Researcher: The target is A-type ATP synthase subunit F, from Archaea.

Target sequence: MNQEKKKKIAVIGSQEFTLGFELAGISKTYNPENYADKIQELVKRDDLGILVTEQGDMEELPKRVRGQVESSVEPVVVTLSETAESERMQEKIKKAIGADIT

Starting minibinder: SIAEELEQLAKDGKVDEFAELLRKYVKKMTTREEYVALLSDILDALRKAPKGDGEPRKKIAEVAEKMLDEILEKLFQ

Modelled complex:
């Protein structure tokens, strides 16, 4: 059986955002000048299992692009908030369920 | 809360407890939205882990990566 490709984790965002993931050993970090172009390219790759994004960057995307990115099945797009309180995980769960775009 | 528990265990370097808690939640979750929320919690904990770069942080990252792989298998099954 060809379980040949372990899907990889990619992170896109500011250098400050991606640095913590680099320190954790995630090498596919991207700090693009044209965020919308890059994220659209990344969601089309077949070697990524997870694409980590920052909430502020997602909010700046055109609605069509954001919807396209958020609907990606492979990679799964995980959006993190940079608010000072990461304790609002229940709100992230509520947003995922409340947005119910699946 | 799950997020608070994961973050605290990661900060304390309690690798085995972090892994056990993740395994329990992965077993309970059945929807894509639940899995995405758990992924978010795991990744956020990794990003906010204490700077004391050492063995516990690296082991927490290894456990998280394995659990992320397991979650991906469930999402794409």
């Amino acid at each position: 059986m060809n379980q040949e490709k372990k899907k990889k984790i990619a992170v896109i965002g500011s250098q400050e955002f991606t640095l913590g993931f680099e320190l954790a050993g995630i090498s596919k970090t991207y700090n693009p000048e044209n965020y919308a172009d890059k994220i659209q390219e990344l969601v089309k790759r077949d070697d990524l299992g997870i694409l980590v994004t920052e909430q502020g960057d997602m909010e700046e995307l055109p609605k069509r692009v954001r919807g396209q990115v958020e609907s990606s099945v492979e990679p799964v797009v995980v959006t993190l908030s940079e608010t000072a309180e990461s304790e609002r995980m229940q709100e992230k769960i509520k947003k995922a369920i409340g947005a119910d775009i699946t | 809360s799950i997020a608070e528990e994961l973050e605290q265990l990661a900060k304390d370097g309690k690798v085995d407890e972090f892994a056990e808690l993740l395994r329990k939640y992965v077993k309970k979750m059945t929807t894509r939205e639940e899995y995405v929320a758990l992924l978010s919690d795991i990744l956020d904990a990794l990003r906010k882990a204490p700077k004391g770069d050492g063995e516990p942080r690296k082991k927490i990252a290894e456990v998280a990566e394995k659990m992320l792989d397991e979650i991906l298998e469930k999402l794409f099954q």

Modeller: All structures and outcomes here are computed predictions, not laboratory measurements.

Researcher: Is D69W, in the binder's helix 4, a neutral change for predicted binding?

Modeller: No, it is predicted to be detrimental. A small acidic side chain becomes a bulky aromatic one, but neither version has a reliable placement on the target, so contacts cannot explain the loss. The starting design remains the parent sequence.

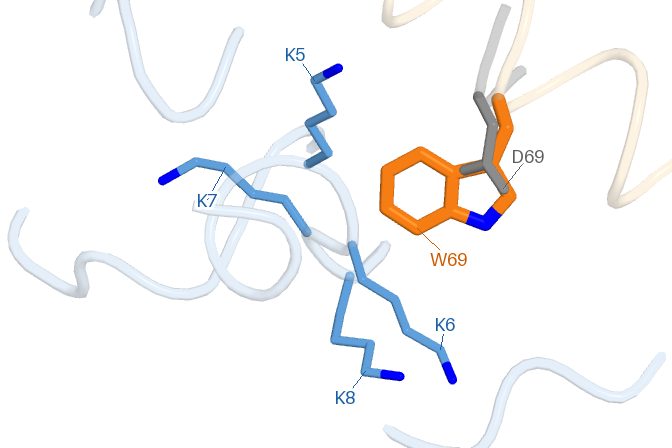
Binder substitution D69W with target K5, K6, K7 and K8; close-ups show the old side chain in gray, the new one in orange and target residues in blue. Dashes in these pictures mark polar contacts in a single prediction; a bond that most other predictions lack is treated as absent in the text.

Researcher: What impact does L43N, in helix 3, have on modelled binding strength?

Modeller: Predicted strength decreases, so L43 stays. Asparagine is more polar than leucine and less favorable in a helix. Either property could matter, though both poses are too uncertain to tell.

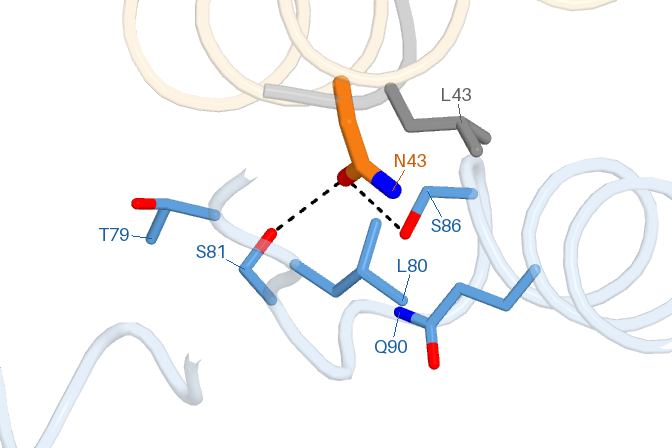
L43N with target T79, L80, S81, S86 and Q90, the old binder overlaid on the new pose.

Researcher: Weaker or stronger in the predictions: the binder with E33Y?

Modeller: Weaker, as modelled, and it is dropped. This helix 3 position trades a negative charge for an aromatic ring, with no dependable contacts before or after.

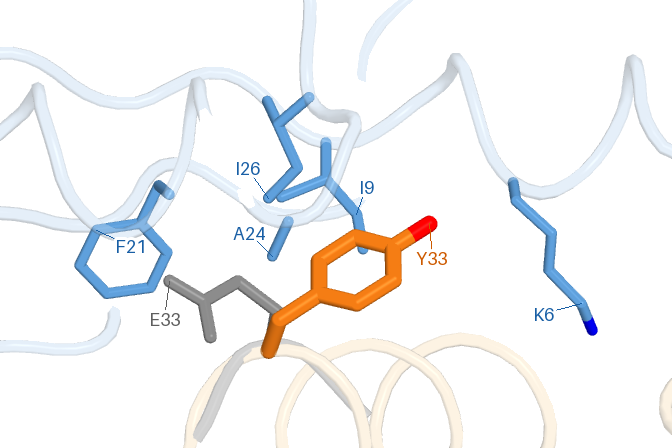
E33Y with target K6, I9, F21, A24 and I26, the old binder overlaid on the new pose.

Researcher: Is the E33D design expected to bind worse than the parent sequence?

Modeller: Yes, it is predicted to be worse, so E33 stays. Keeping the charge is not enough. Glutamate favors helices more than aspartate or tyrosine does, which might account for both results, but the interface remains unresolved.

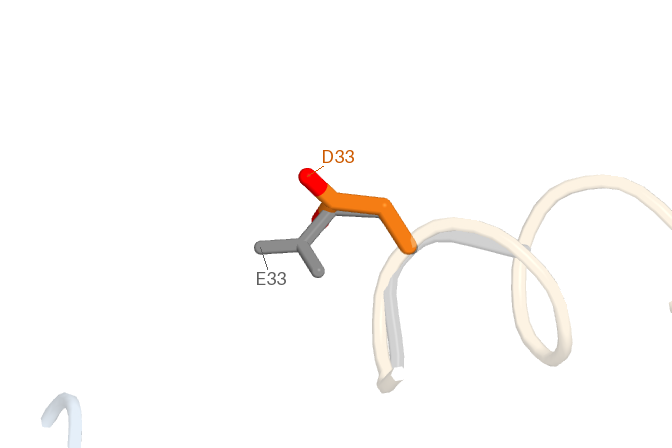
E33D, the old binder overlaid on the new pose, with no target residue near enough to draw.

Researcher: Are E33N, L43W and L72Q together neutral for predicted binding?

Modeller: No, the computed effect is detrimental, and none is kept. Helix 3 loses a charge and gains a large ring, while helix 4 gains a polar amide. The placement stays uncertain, and no single substitution can be blamed.

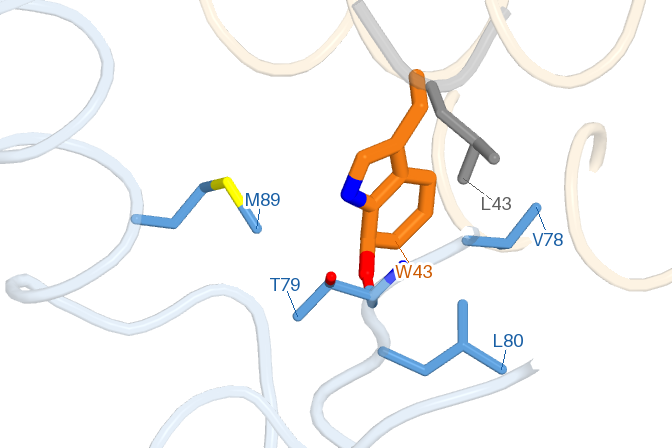
L43W with target V78, T79, L80 and M89, the old binder overlaid on the new pose.

Researcher: How does R47K affect computed binding strength?

Modeller: It decreases in the prediction, so R47 stays in helix 3. Lysine preserves the positive charge but lacks arginine's flat guanidinium group. There is no trustworthy pose to show whether that matters.

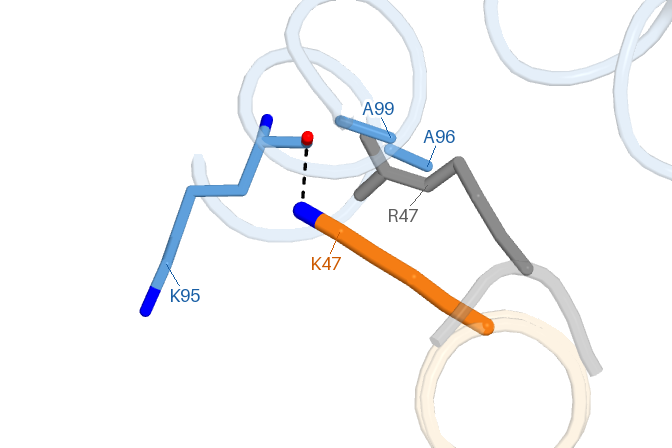
R47K with target K95, A96 and A99, the old binder overlaid on the new pose.

Researcher: With L43G, D44S and D69K, is predicted binding weaker or stronger?

Modeller: It is predicted to be weaker, and the parent sequence stands. Helix 3 loses a hydrophobic side chain and an acidic one, and a charge reverses in helix 4. Glycine may loosen the helix, but the effects cannot be separated and the docking is unsettled.

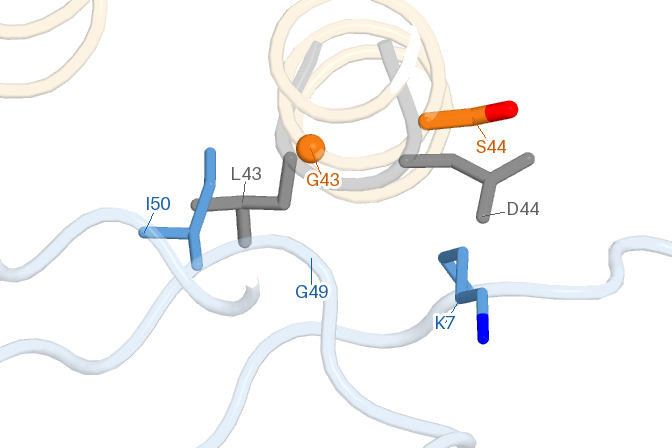
L43G and D44S with target K7, G49 and I50, the old binder overlaid on the new pose.

Researcher: Is the design with E4R and P50A a worse predicted binder than the parent sequence?

Modeller: No, it is predicted to be better, and it becomes the parent sequence. A well-defined pose emerges, with binder A50 in helix 3 resting against target G20. Binder R4, in helix 1, makes no consistent target contact. Replacing proline may regularize the helix, and a methyl group suits the space beside a glycine, but neither substitution is tested alone.

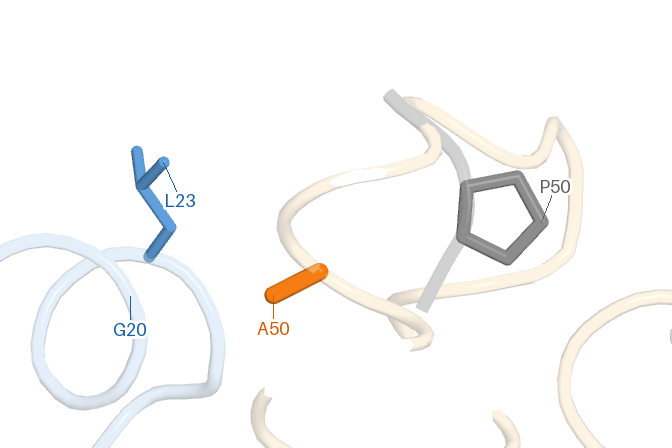
P50A with target G20 and L23, the old binder overlaid on the new pose.

Researcher: Is combining R32S, L68F and L72F neutral for modelled binding?

Modeller: No, it is predicted to be strongly detrimental, and it is discarded. In the parent sequence, R32 in helix 3 lies against target V73 and hydrogen-bonds to its backbone. In helix 4, L68 meets target I9, and L72 meets target K7, G49 and I50. The variant loses its reliable placement. Serine may be too short or the rings too bulky, but their shares are unknown.

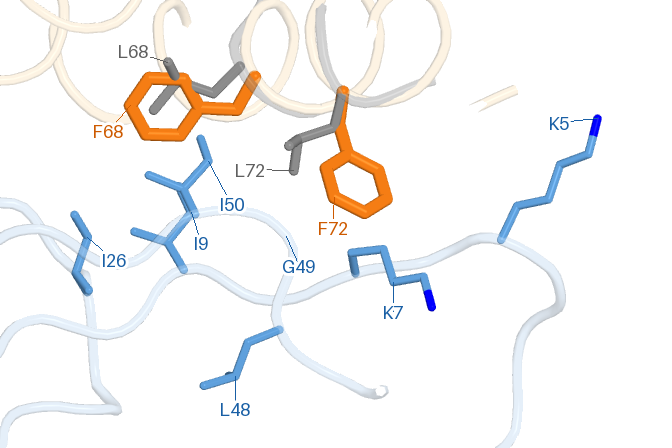
L72F and L68F with target K7, I9, I26, G49 and I50 among others, the variant overlaid on the earlier pose.

Researcher: What does L43I do to predicted binding strength?

Modeller: Modelled strength falls, so leucine stays. Binder L43 nestles against target F21, V52 and V78, whereas the pose with isoleucine is uncertain. The side chains are equal in size and both hydrophobic, so this patch seems sensitive to where the chain branches.

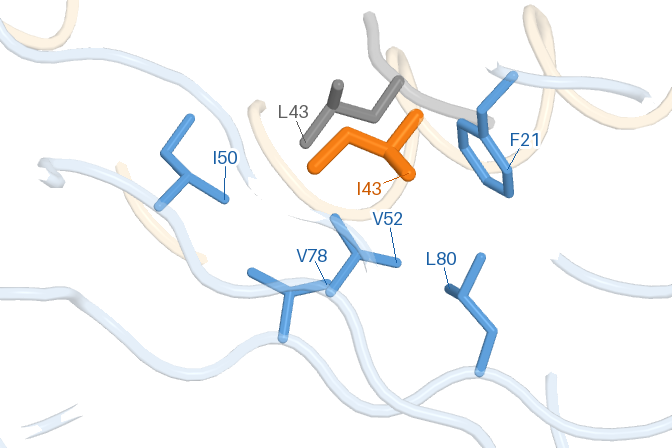
L43I with target F21, I50, V52, V78 and L80.

Researcher: Weaker or stronger, as computed: the binder with L75A?

Modeller: Weaker in the prediction, so L75 stays. This helix 4 leucine only grazes target V76, yet with alanine the binder has no dependable placement. So light a contact does not readily explain the result.

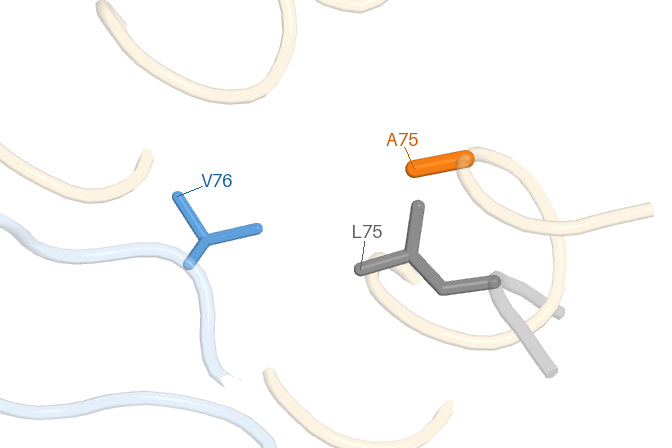
L75A with target V76.

Researcher: Is the L43K design modelled as binding worse than the parent sequence?

Modeller: Yes, it is predicted to be far worse, and it is not kept. Leucine's fit against target F21, V52 and V78 gives way to an unresolved pose. The likely reason is the cost of burying a charge among nonpolar side chains.

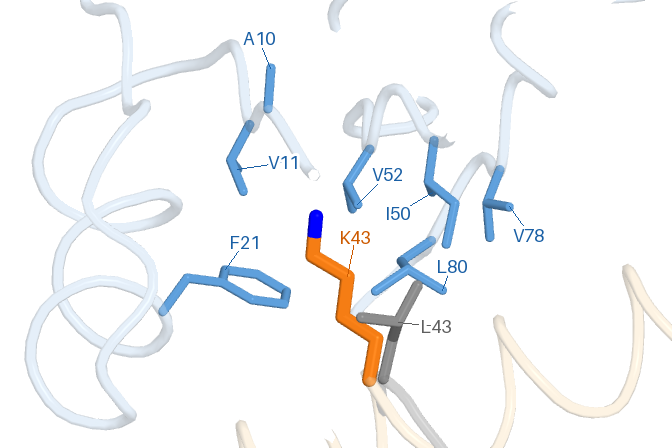
L43K with target A10, V11, F21, I50, V52, V78 and L80, the variant overlaid on the earlier pose.

Researcher: As far as predicted binding goes, is E65L neutral?

Modeller: No, it is computed to be beneficial, and it joins the parent sequence. Glutamate at this helix 4 position only brushes target G25 and I26, while leucine settles against them and the pose shifts. A nonpolar side chain probably suits this glycine and isoleucine loop better than a carboxylate that prefers water.

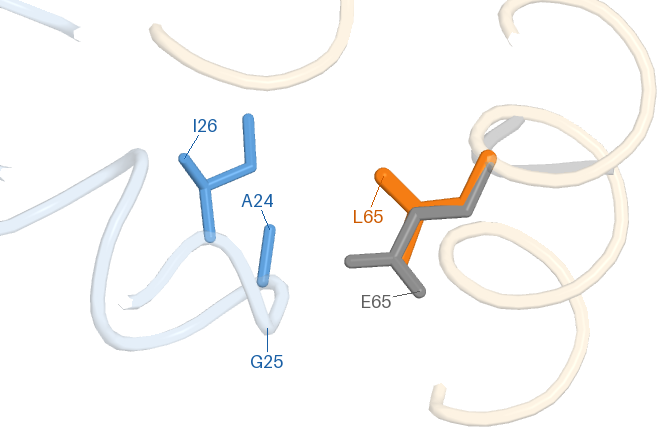
E65L with target A24, G25 and I26, the old binder overlaid on the new pose.

Researcher: What is the impact of K48N on expected binding strength?

Modeller: Predicted strength is essentially unaffected, and K48 stays. The pose shifts, but neither lysine nor asparagine at this helix 3 position keeps a lasting contact with the target.

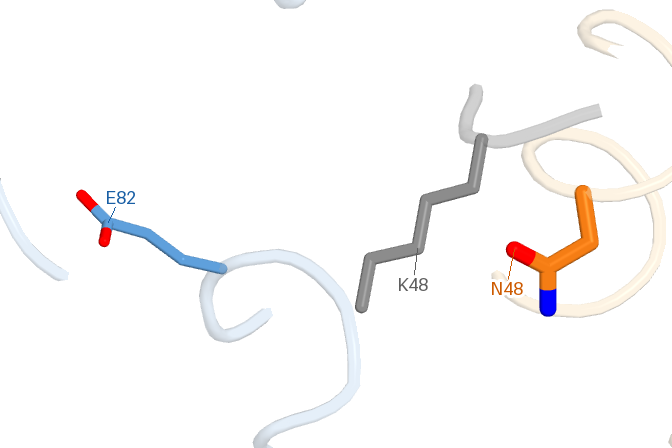
K48N with target E82.

Researcher: Does F76Y make modelled binding weaker or stronger?

Modeller: Stronger, by prediction, and it is carried forward. Binder F76, near the end of helix 4, lies against target K7, G49 and E74. Tyrosine keeps the packing with G49 and E74 and adds hydrogen bonds to the target backbone at G49, V73 and V76. Binder L75 also closes onto target V76. The new hydroxyl plausibly satisfies exposed backbone groups while the ring preserves much of the fit.

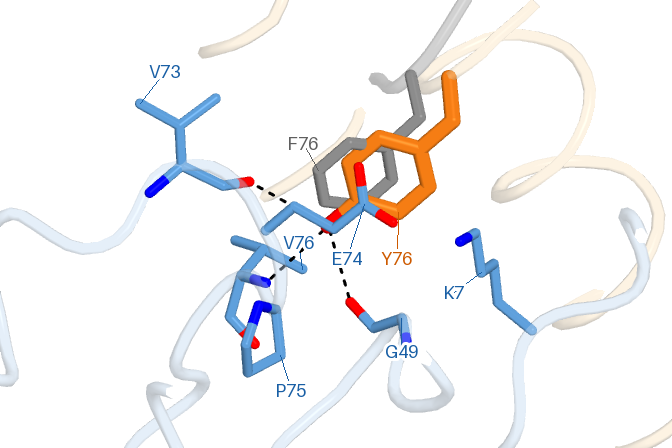
F76Y with target K7, G49, V73, E74, P75 and V76.

Researcher: Is the L72M design predicted to bind worse than the parent sequence?

Modeller: No, its computed binding is better, and it becomes the parent sequence. Binder L72 now touches target G49 and I50. Methionine holds these and also reaches target K7 and I9, although binder L75 loses its packing with target V76. The longer, flexible side chain may follow this surface more closely.

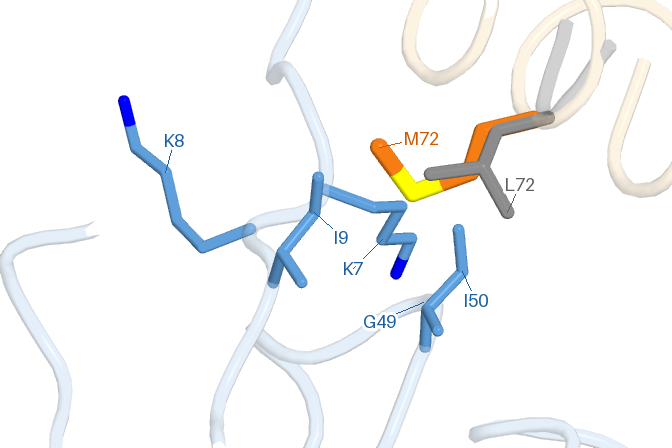
L72M with target K7, K8, I9, G49 and I50.

Researcher: Taken together, are L39A, D44S and D53N neutral for predicted binding?

Modeller: No, they are predicted to be beneficial, and all are kept. In helix 3, position 39 goes from packing against target I50 to merely skimming it. Binder D44 lightly touches target L80 and S81, and serine brushes only L80. Binder loop position 53 has no stable target contact either way, and binder L68 loses its packing with target I50. These thinner contacts do not explain the gain, and no substitution can be credited alone.

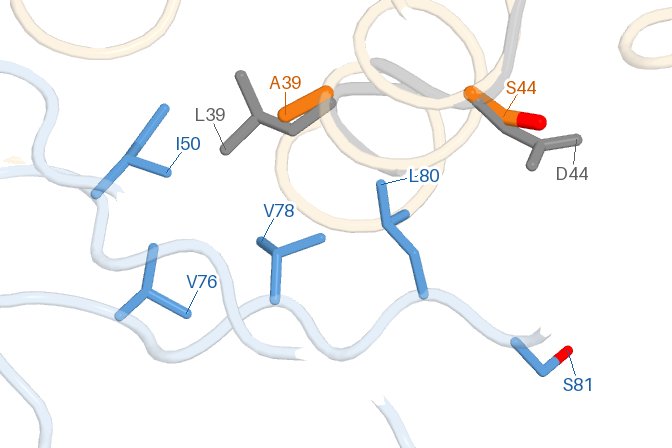
L39A and D44S with target I50, V76, V78, L80 and S81.

Researcher: How does K59R affect modelled binding strength?

Modeller: Predicted strength is about the same, so K59 stays. The positive charge is preserved, and neither side chain at this helix 4 position engages the target consistently.

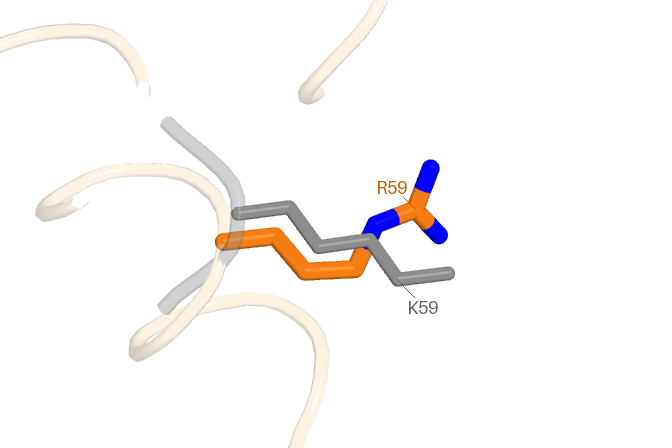
K59R, with no target residue near enough to draw.

Researcher: Which design is best overall?

Modeller: The one carrying E4R, L39A, D44S, P50A, D53N, E65L, L72M and F76Y. It is predicted to bind far better than the start, with a confidently modelled interface.

Final sequence: SIARELEQLAKDGKVDEFAELLRKYVKKMTTREEYVALASDILSALRKAAKGNGEPRKKIAEVALKMLDEIMEKLYQ

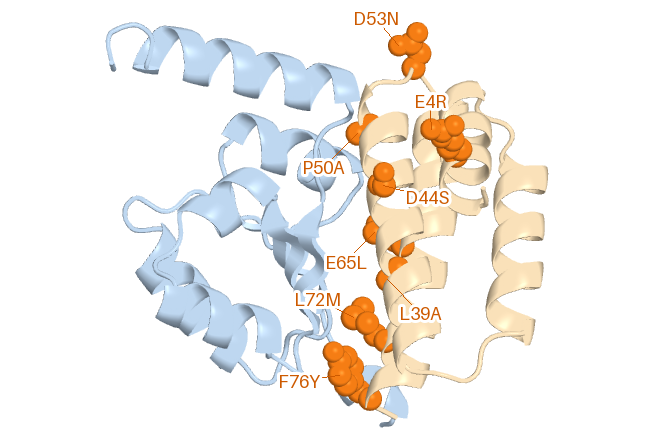
The whole final complex, with the target pale blue, the binder pale orange and side chains that differ from the start as orange spheres.

Researcher: What does this target want from a binder?

Modeller: The predictions favor a largely hydrophobic face on helices 3 and 4. On helix 3, they favor leucine at 43 against target F21, V52, V78 and L80. Around it, binder V36 meets target V76, binder L46 meets target A24, and the long side chain of binder R47 lies against target F17 and F21.

On helix 4, the small A61 sits against target A24, and L68 meets target I9. The predictions favor leucine at 65 for target G25 and I26, and flexible methionine at 72 for target K7, K8, I9, G49 and I50.

Polar contacts complete the modelled interface. Tyrosine is favored at 76, combining ring packing with hydrogen bonds to the target backbone at G49, V73 and V76. Binder R32 also bonds to the backbone of target V73, and binder D69 forms a salt bridge with target K6.

The predictions argue against replacing binder L43, whether with lysine or even isoleucine, and against trimming L75 to alanine or combining R32S with phenylalanines at 68 and 72. They also favor keeping E33, R47 and D69, although those comparisons come from designs with uncertain poses.